User: The target is the mRNA interferase MqsR from Coriobacteriia, possibly one domain of it: MIKKRRIPHYDLFLVKRLINEGRYFETKKSLRWLATHGYDQSIAKRIILSLDEAEFVESLPPPREGGTWADVYRCSYEDEEIEGTFYVKFILSEDMLVVVLMSCKEWGYGW

The starting design is a 69-residue minibinder: DEEIEKAVKKDFFFEDLLYRGLADEEDFKLLKKVAKEVLKEKKKEAKNKEEIKKYKDEIIKKFIKKRNQ

Predicted starting complex, target first:
Amino acid sequence: MIKKRRIPHYDLFLVKRLINEGRYFETKKSLRWLATHGYDQSIAKRIILSLDEAEFVESLPPPREGGTWADVYRCSYEDEEIEGTFYVKFILSEDMLVVVLMSCKEWGYGW
Amino acid sequence: DEEIEKAVKKDFFFEDLLYRGLADEEDFKLLKKVAKEVLKEKKKEAKNKEEIKKYKDEIIKKFIKKRNQ
Repeated sequence: MIKKRRIPHYDLFLVKRLINEGRYFETKKSLRWLATHGYDQSIAKRIILSLDEAEFVESLPPPREGGTWADVYRCSYEDEEIEGTFYVKFILSEDMLVVVLMSCKEWGYGW
Repeated sequence: DEEIEKAVKKDFFFEDLLYRGLADEEDFKLLKKVAKEVLKEKKKEAKNKEEIKKYKDEIIKKFIKKRNQ
């Protein structure tokens, strides 16, 4: 198995730009978790846009040869609607599409 | 139809997304449907890699739009 890495695979600045352009989607698993806790899908966008490079945790290898790496960030986020410790995993495709999986420590961590 | 399915799995990294649990079979069905719609519209122009890449971007944008409904 290819080892995980301690260096981000993707440029966070580029990822945030793509998020702002709407060139992303969240997994249905993430959306279901947010809906179960009364939040709408705009919450994930706000959390991702708040990420700092210092919050990077790890880069996970692709599960298959020819796949892509996934970057993982952990942040404490708070605004008027939501507060928690969030783990954000995303990939960026060759076609400049971001796919996001989000979970919250307070809801049970399960990647 | 099978050719579109192969292209979607291969060229849009959907196999990787499925293995990671980042997409499901409904996502795959939707992307395949959107790809068919776009390729039908661009049938006469799909002759080289540049045209194929151009269609991929349109396919992705349309997929996102429909998924958010």

Where does it sit?

Model: All structures and binding outcomes here are computed, not measured. Binder helix 2 lies against target P63 and R64, and the following loop reaches target T27 and I91. Binder D24, E26 and D27 pair with target K28, while helix 4 runs past target R23, F25 and D95. This design is our first reference.

User: What happens with R20L+D27E?

Model: Binder R20 rests on target P63 and hydrogen-bonds to the target's T68 backbone, while D27 forms a salt bridge with target K28. Predicted binding is weaker, and the variant cannot be placed reliably. Leucine's side chain cannot make that hydrogen bond, which may contribute.

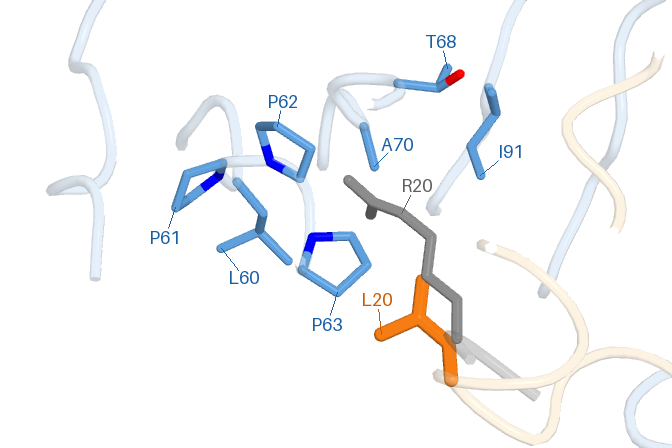
R20L near target P63 and T68, with the old side chain gray, the new one orange and target residues blue. Throughout, dashed lines are the polar contacts of just the one model drawn; the text counts only contacts that most of the models share.

User: And L17Q+K61H?

Model: Binder L17 in helix 2 contacts target V99, and K61 in helix 4 grazes target R23. The pair weakens predicted binding. There is no dependable pose, but polar glutamine plausibly suits a hydrophobic patch poorly.

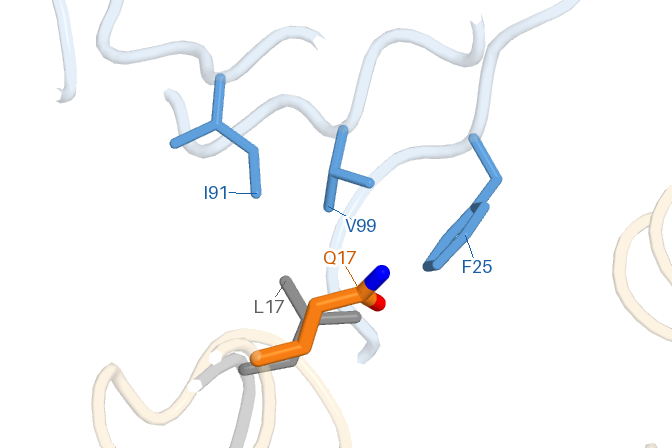
L17Q beside target F25, I91 and V99.

User: What about I64V alone?

Model: Binder I64 in helix 4 leans on target R23 and L97. Predicted binding is stronger, so this becomes the reference. Valine only brushes target G22, Y24 and L97, but binder N68 gains a hydrogen bond to the target's Y24 backbone. The smaller side chain may let the helix end settle closer.

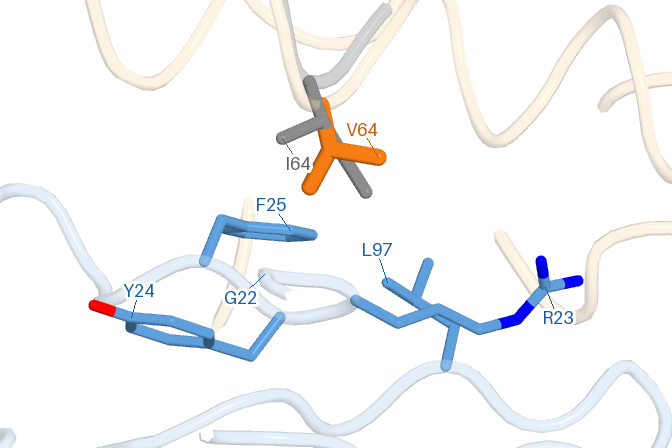
I64V among target G22, R23, Y24 and L97.

User: How does R20M+R67E fare?

Model: Binder R20 holds target P63 and T68. R67, in helix 4, lies against target F25 and K28 and hydrogen-bonds to the target's E26 backbone. Predicted binding is much weaker, with no reliable pose. Neither new side chain can donate those hydrogen bonds, a likely cost.

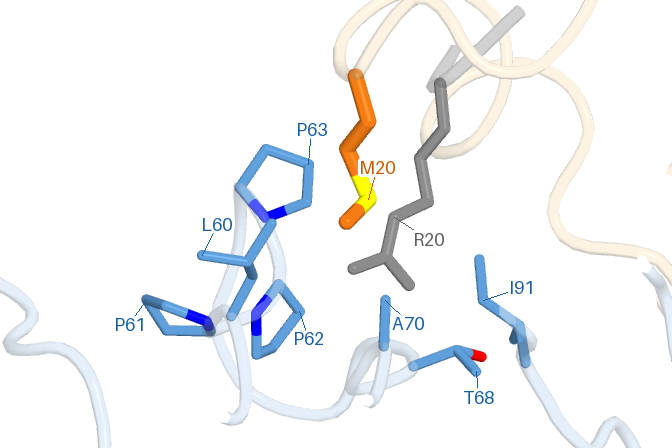
R20M near target P63 and T68.

User: And E15Q+R67Y?

Model: Binder E15 in helix 2 now only skims target R64, while R67 spans target F25, E26 and K28. This variant is predicted to bind much more weakly, and its placement is uncertain. Two large losses share the removal of R67, suggesting that it matters, though neither isolates it.

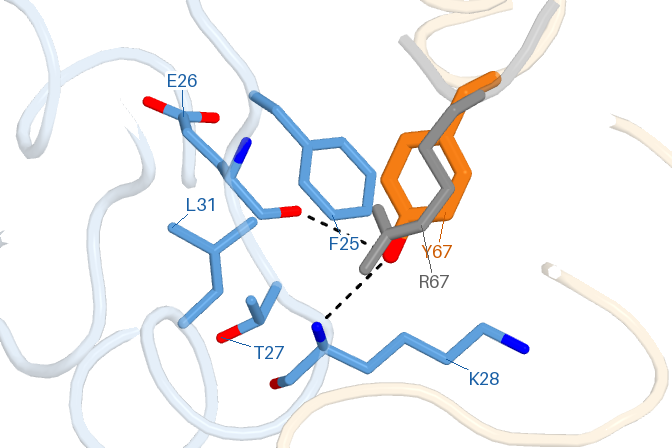
R67Y beside target F25, E26 and K28.

User: What does E15R+R20Q do?

Model: It alters the binder's light touch on target R64 and its hold on target P63 and T68. Predicted binding weakens. Binder R15 finds no steady partner, Q20 keeps target P63 without the hydrogen bond, and Y19 slips off target P63. A positive charge near target R64 may unsettle helix 2.

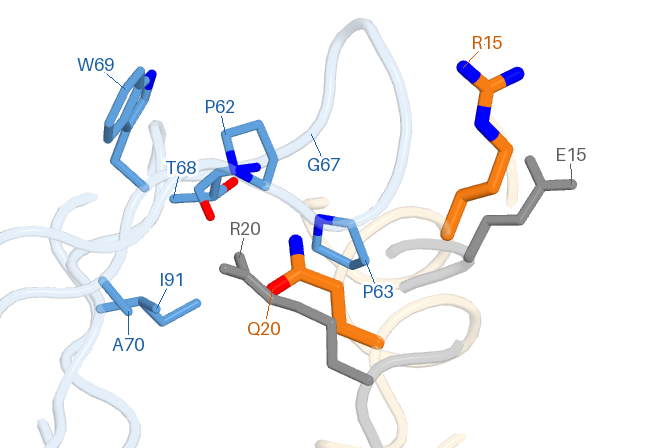
R20Q and E15R with target P63, G67 and T68.

User: What about L17F+K56A?

Model: Binder L17 touches target I91 and V99, and K56 in helix 4 pairs with target D95. The prediction is weaker binding. Phenylalanine reaches target F25, I91, S93 and V100, but alanine has no steady contact. The added packing may not repay the lost salt bridge, or the ring may itself fit poorly.

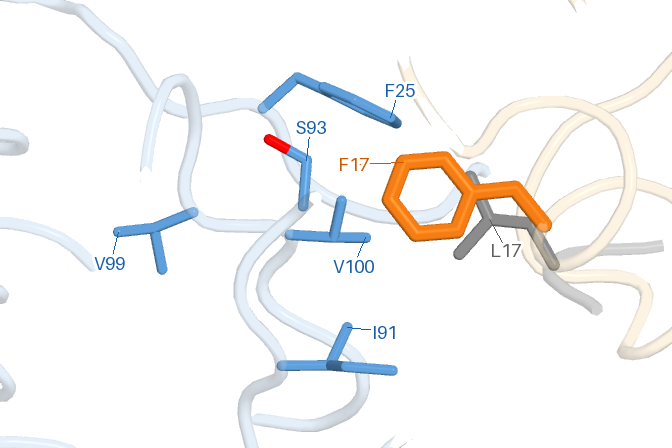
L17F among target F25, I91, S93 and V100.

User: And F13G+K61E?

Model: Binder F13, in the loop before helix 2, grazes target G66 and S93. K61 puts a positive charge near target R23. Predicted binding is much stronger, and both replacements enter the reference. Binder E61 forms a salt bridge with target R23, G13 brushes target D95, and F14 gains target M96. Binder K56 trades its salt bridge with target D95 for a backbone hydrogen bond. Turning repulsion into attraction probably helps, and glycine may relax the loop, but their shares cannot be separated.

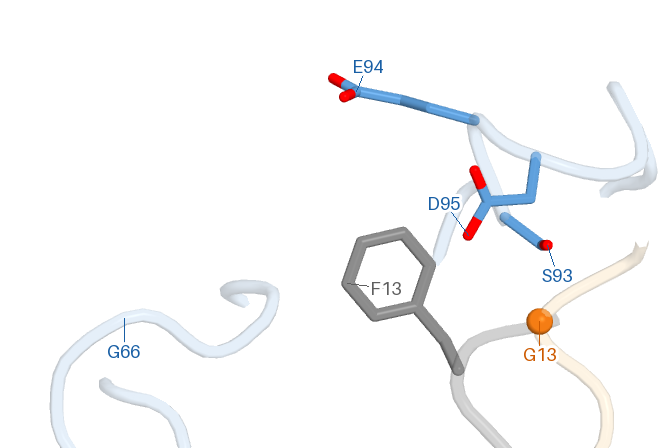
F13G near target G66, S93 and D95.

User: What comes of K42F+K56A+F63L+R67Y?

Model: Binder K42 in helix 3 has no steady partner. K56 bonds to the target's D95 backbone, F63 now rests on target M96, and R67 holds target F25, E26 and K28. Predicted binding falls sharply, leaving no trustworthy pose. Disturbing several helix 4 contacts together is the likely cause.

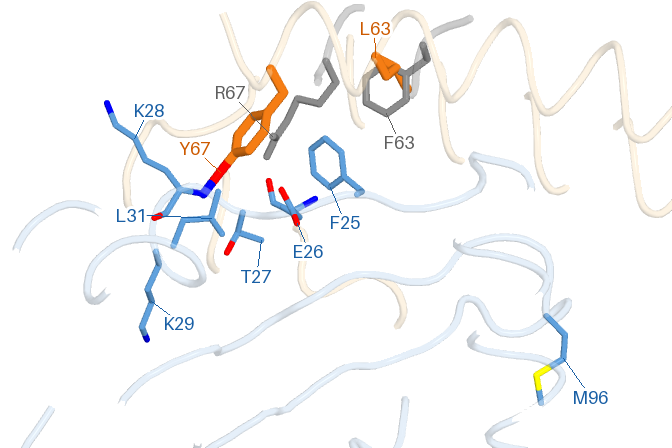
R67Y and F63L with target F25, E26, K28 and M96.

User: And L22M+D57N?

Model: Binder L22, in the loop after helix 2, contacts target T27, I91 and M102. D57 in helix 4 pairs with target R23. Much weaker binding is predicted. Methionine exchanges target M102 for V99, while asparagine touches target M96 and offers target R23 a neutral hydrogen bond. Binder F14 and F63 both leave target M96. The lost charge pair and shifted packing may both count.

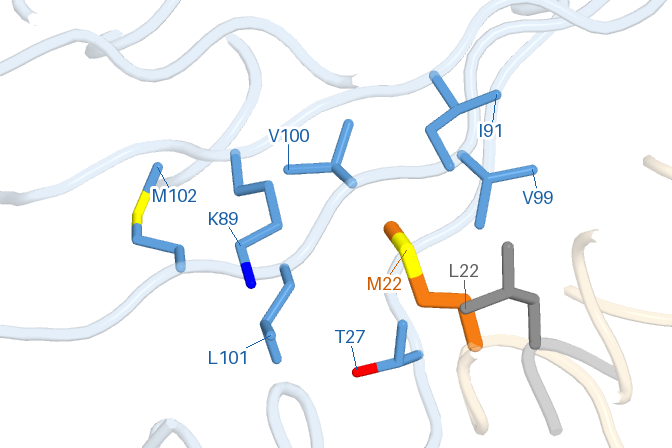
L22M among target T27, I91, V99 and M102.

User: How about F14I+L22V?

Model: Binder F14 in helix 2 covers target M96, and L22 meets target T27, I91 and M102. Predicted binding is essentially unchanged, so the reference stays. Isoleucine keeps target M96, and valine touches target T27, V100 and M102. Both positions seem to tolerate smaller hydrophobic side chains.

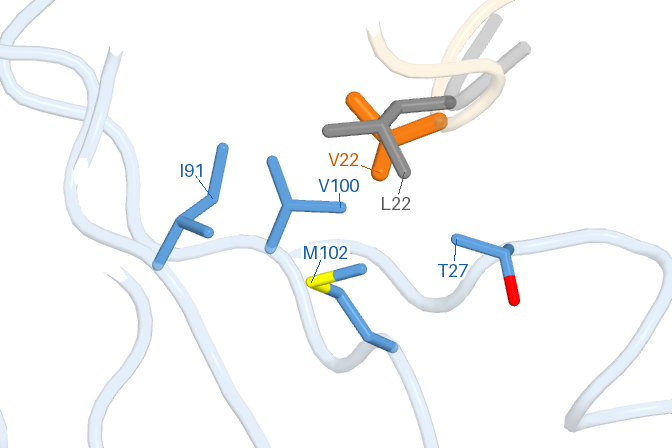
L22V among target T27, V100 and M102.

User: What about D11E+F12Y+L22I+V64I?

Model: In binder helix 1, D11 skims target D95, and F12 skims target S93, D95 and M96. L22 has the same partners as before, and V64 now sits on target V98. Predicted binding comes out weaker. Binder E11 grazes target E94, the Y12 backbone bonds to target S93, and I22 moves to target V99 and W111. I64 returns to target R23, which loses its salt bridge with binder E61. That fits the earlier preference for valine, without proving the cause.

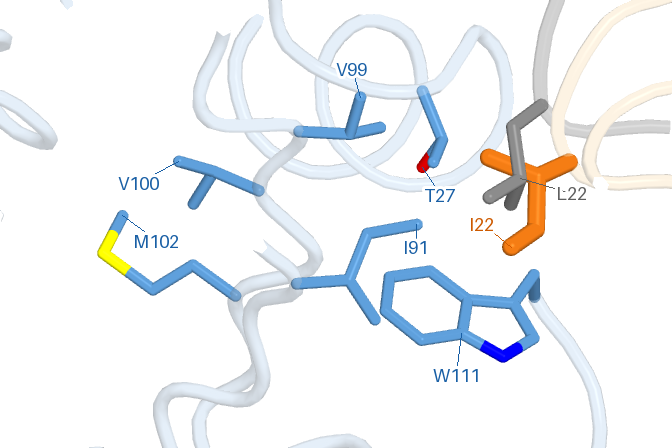
L22I with target V99, M102 and W111.

User: And R20Q+K43G+E45D+I60V?

Model: Binder R20 holds target P63 and T68, and I60 in helix 4 touches target M96. Binder loop residues K43 and E45 have no steady target contact. Predicted binding strengthens, making this the reference. Here Q20 keeps both the packing and the hydrogen bond, so arginine's charge appears dispensable. V60 stays on target M96, where binder F12 arrives and F63 leaves, while G43 and D45 remain unengaged. These contacts do not clearly explain the gain.

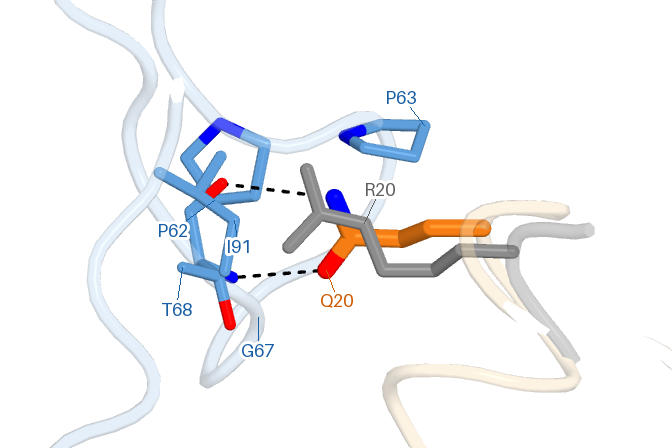
R20Q beside target P63 and T68.

User: What does Q20F+A23V+V60A+E61K do?

Model: Binder Q20 bonds to target T68, loop residue A23 lacks a steady partner, V60 touches target M96, and E61 pairs with target R23. Binding is predicted to be far weaker. Binder V23 gains target F25 and A60 keeps target M96, but F20 meets target P63 without the hydrogen bond. Like charges also meet, with binder K61 by target R23 and binder D57 by target D95. These polar penalties probably outweigh the new packing.

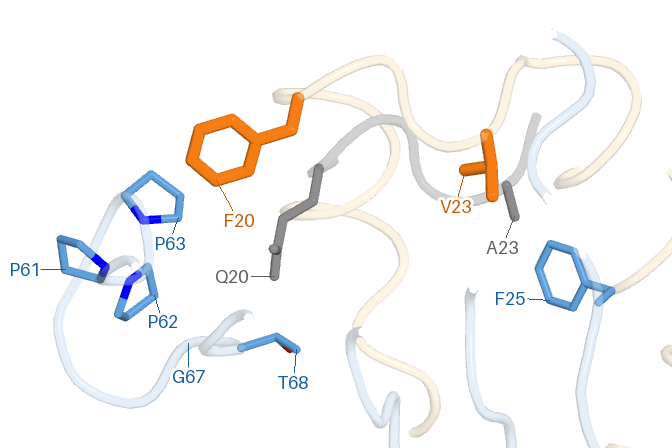
Q20F and A23V with target F25, P63 and T68.

User: And V8I+L22A?

Model: Binder V8 in helix 1 has no steady target contact, and L22 now touches target I91 and M102. Stronger predicted binding makes this the reference. Binder I8 remains unengaged, A22 sits on target V100 and M102, and F63 regains target M96. Alanine may let the loop seat better, though I8 could help within the binder's fold.

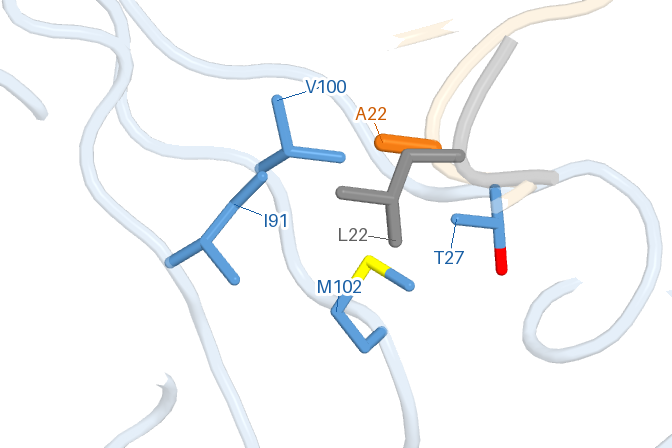
L22A among target I91, V100 and M102.

User: How does F12V+Q20H+V64Y+R67E fare?

Model: Binder F12 contacts target M96, Q20 target P63 and T68, V64 target V98, and R67 target F25 and E26. Predicted binding is much weaker, and no reliable pose emerges. Losing R67 again is a plausible cause, and tyrosine may crowd position 64.

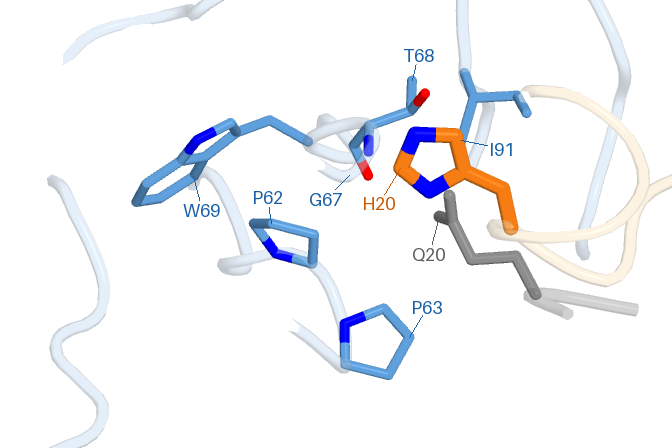
Q20H near target P63 and T68, with the variant laid onto the reference's pose.

User: What about E15Q+D27E?

Model: Binder E15 lightly touches target R64, as D27 in helix 3 does target K28. The result is weaker predicted binding. Binder Q15 has no steady partner, E27 lies on target F25 and T27, and D24 loses its salt bridge with target K28. Binder A22 also leaves target V100. The longer glutamate may displace the loop, although every variant replacing E15 has also lost ground.

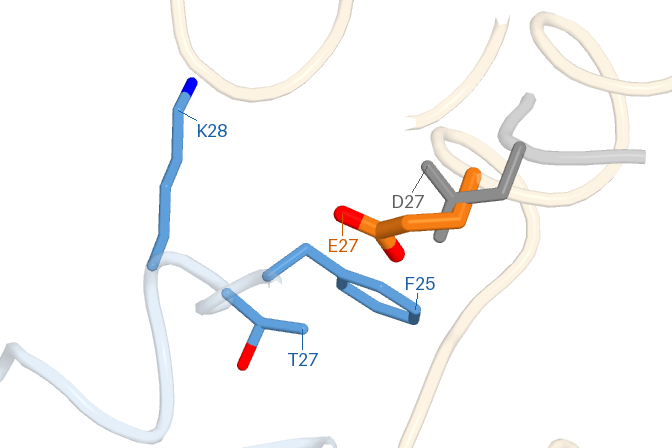
D27E beside target F25, T27 and K28.

User: Which design is best overall?

Model: The one carrying V8I+F13G+R20Q+L22A+K43G+E45D+I60V+K61E+I64V. Its predicted binding is much stronger than the starting design's, with a confidently modelled interface.

Its sequence is: DEEIEKAIKKDFGFEDLLYQGAADEEDFKLLKKVAKEVLKEKGKDAKNKEEIKKYKDEIVEKFVKKRNQ

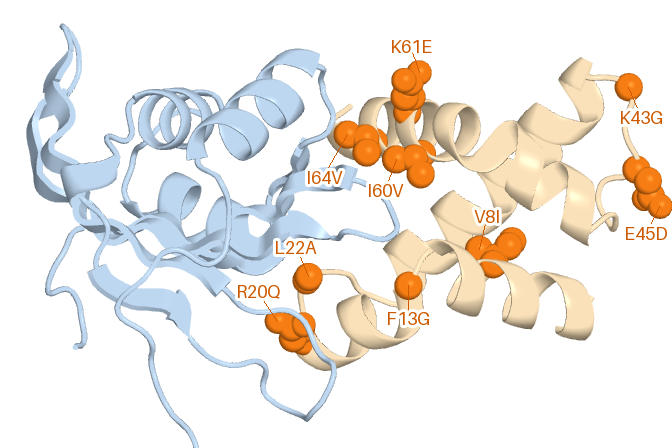
The whole final complex, with the target pale blue, the binder pale orange and side chains that differ from the start as orange spheres.

User: What does this target want from a binder?

Model: The predictions favor acidic side chains facing its positive ones: binder D57 and E61 at target R23, and binder D24 and E26 at target K28. They also favor hydrogen bonds to the target's backbone, from binder D16 and Q20 to target T68, K56 to target D95, R67 to target E26, and N68 to target Y24.

Hydrophobic binder residues F12, F14, V60 and F63 surround target M96, and Y19 covers target P63 and R64. Small side chains appear to suit binder position 22, against target V100 and M102, and position 64, against target V98. Glycine appears to suit binder position 13.

The predictions argue against a positive charge at binder position 61, hydrophobic side chains at 20, extra bulk at 64, and replacing E15, L17, K56, D57 or especially R67. Only I64V appears alone, so the other preferences are inferred from combined replacements and modelled contacts.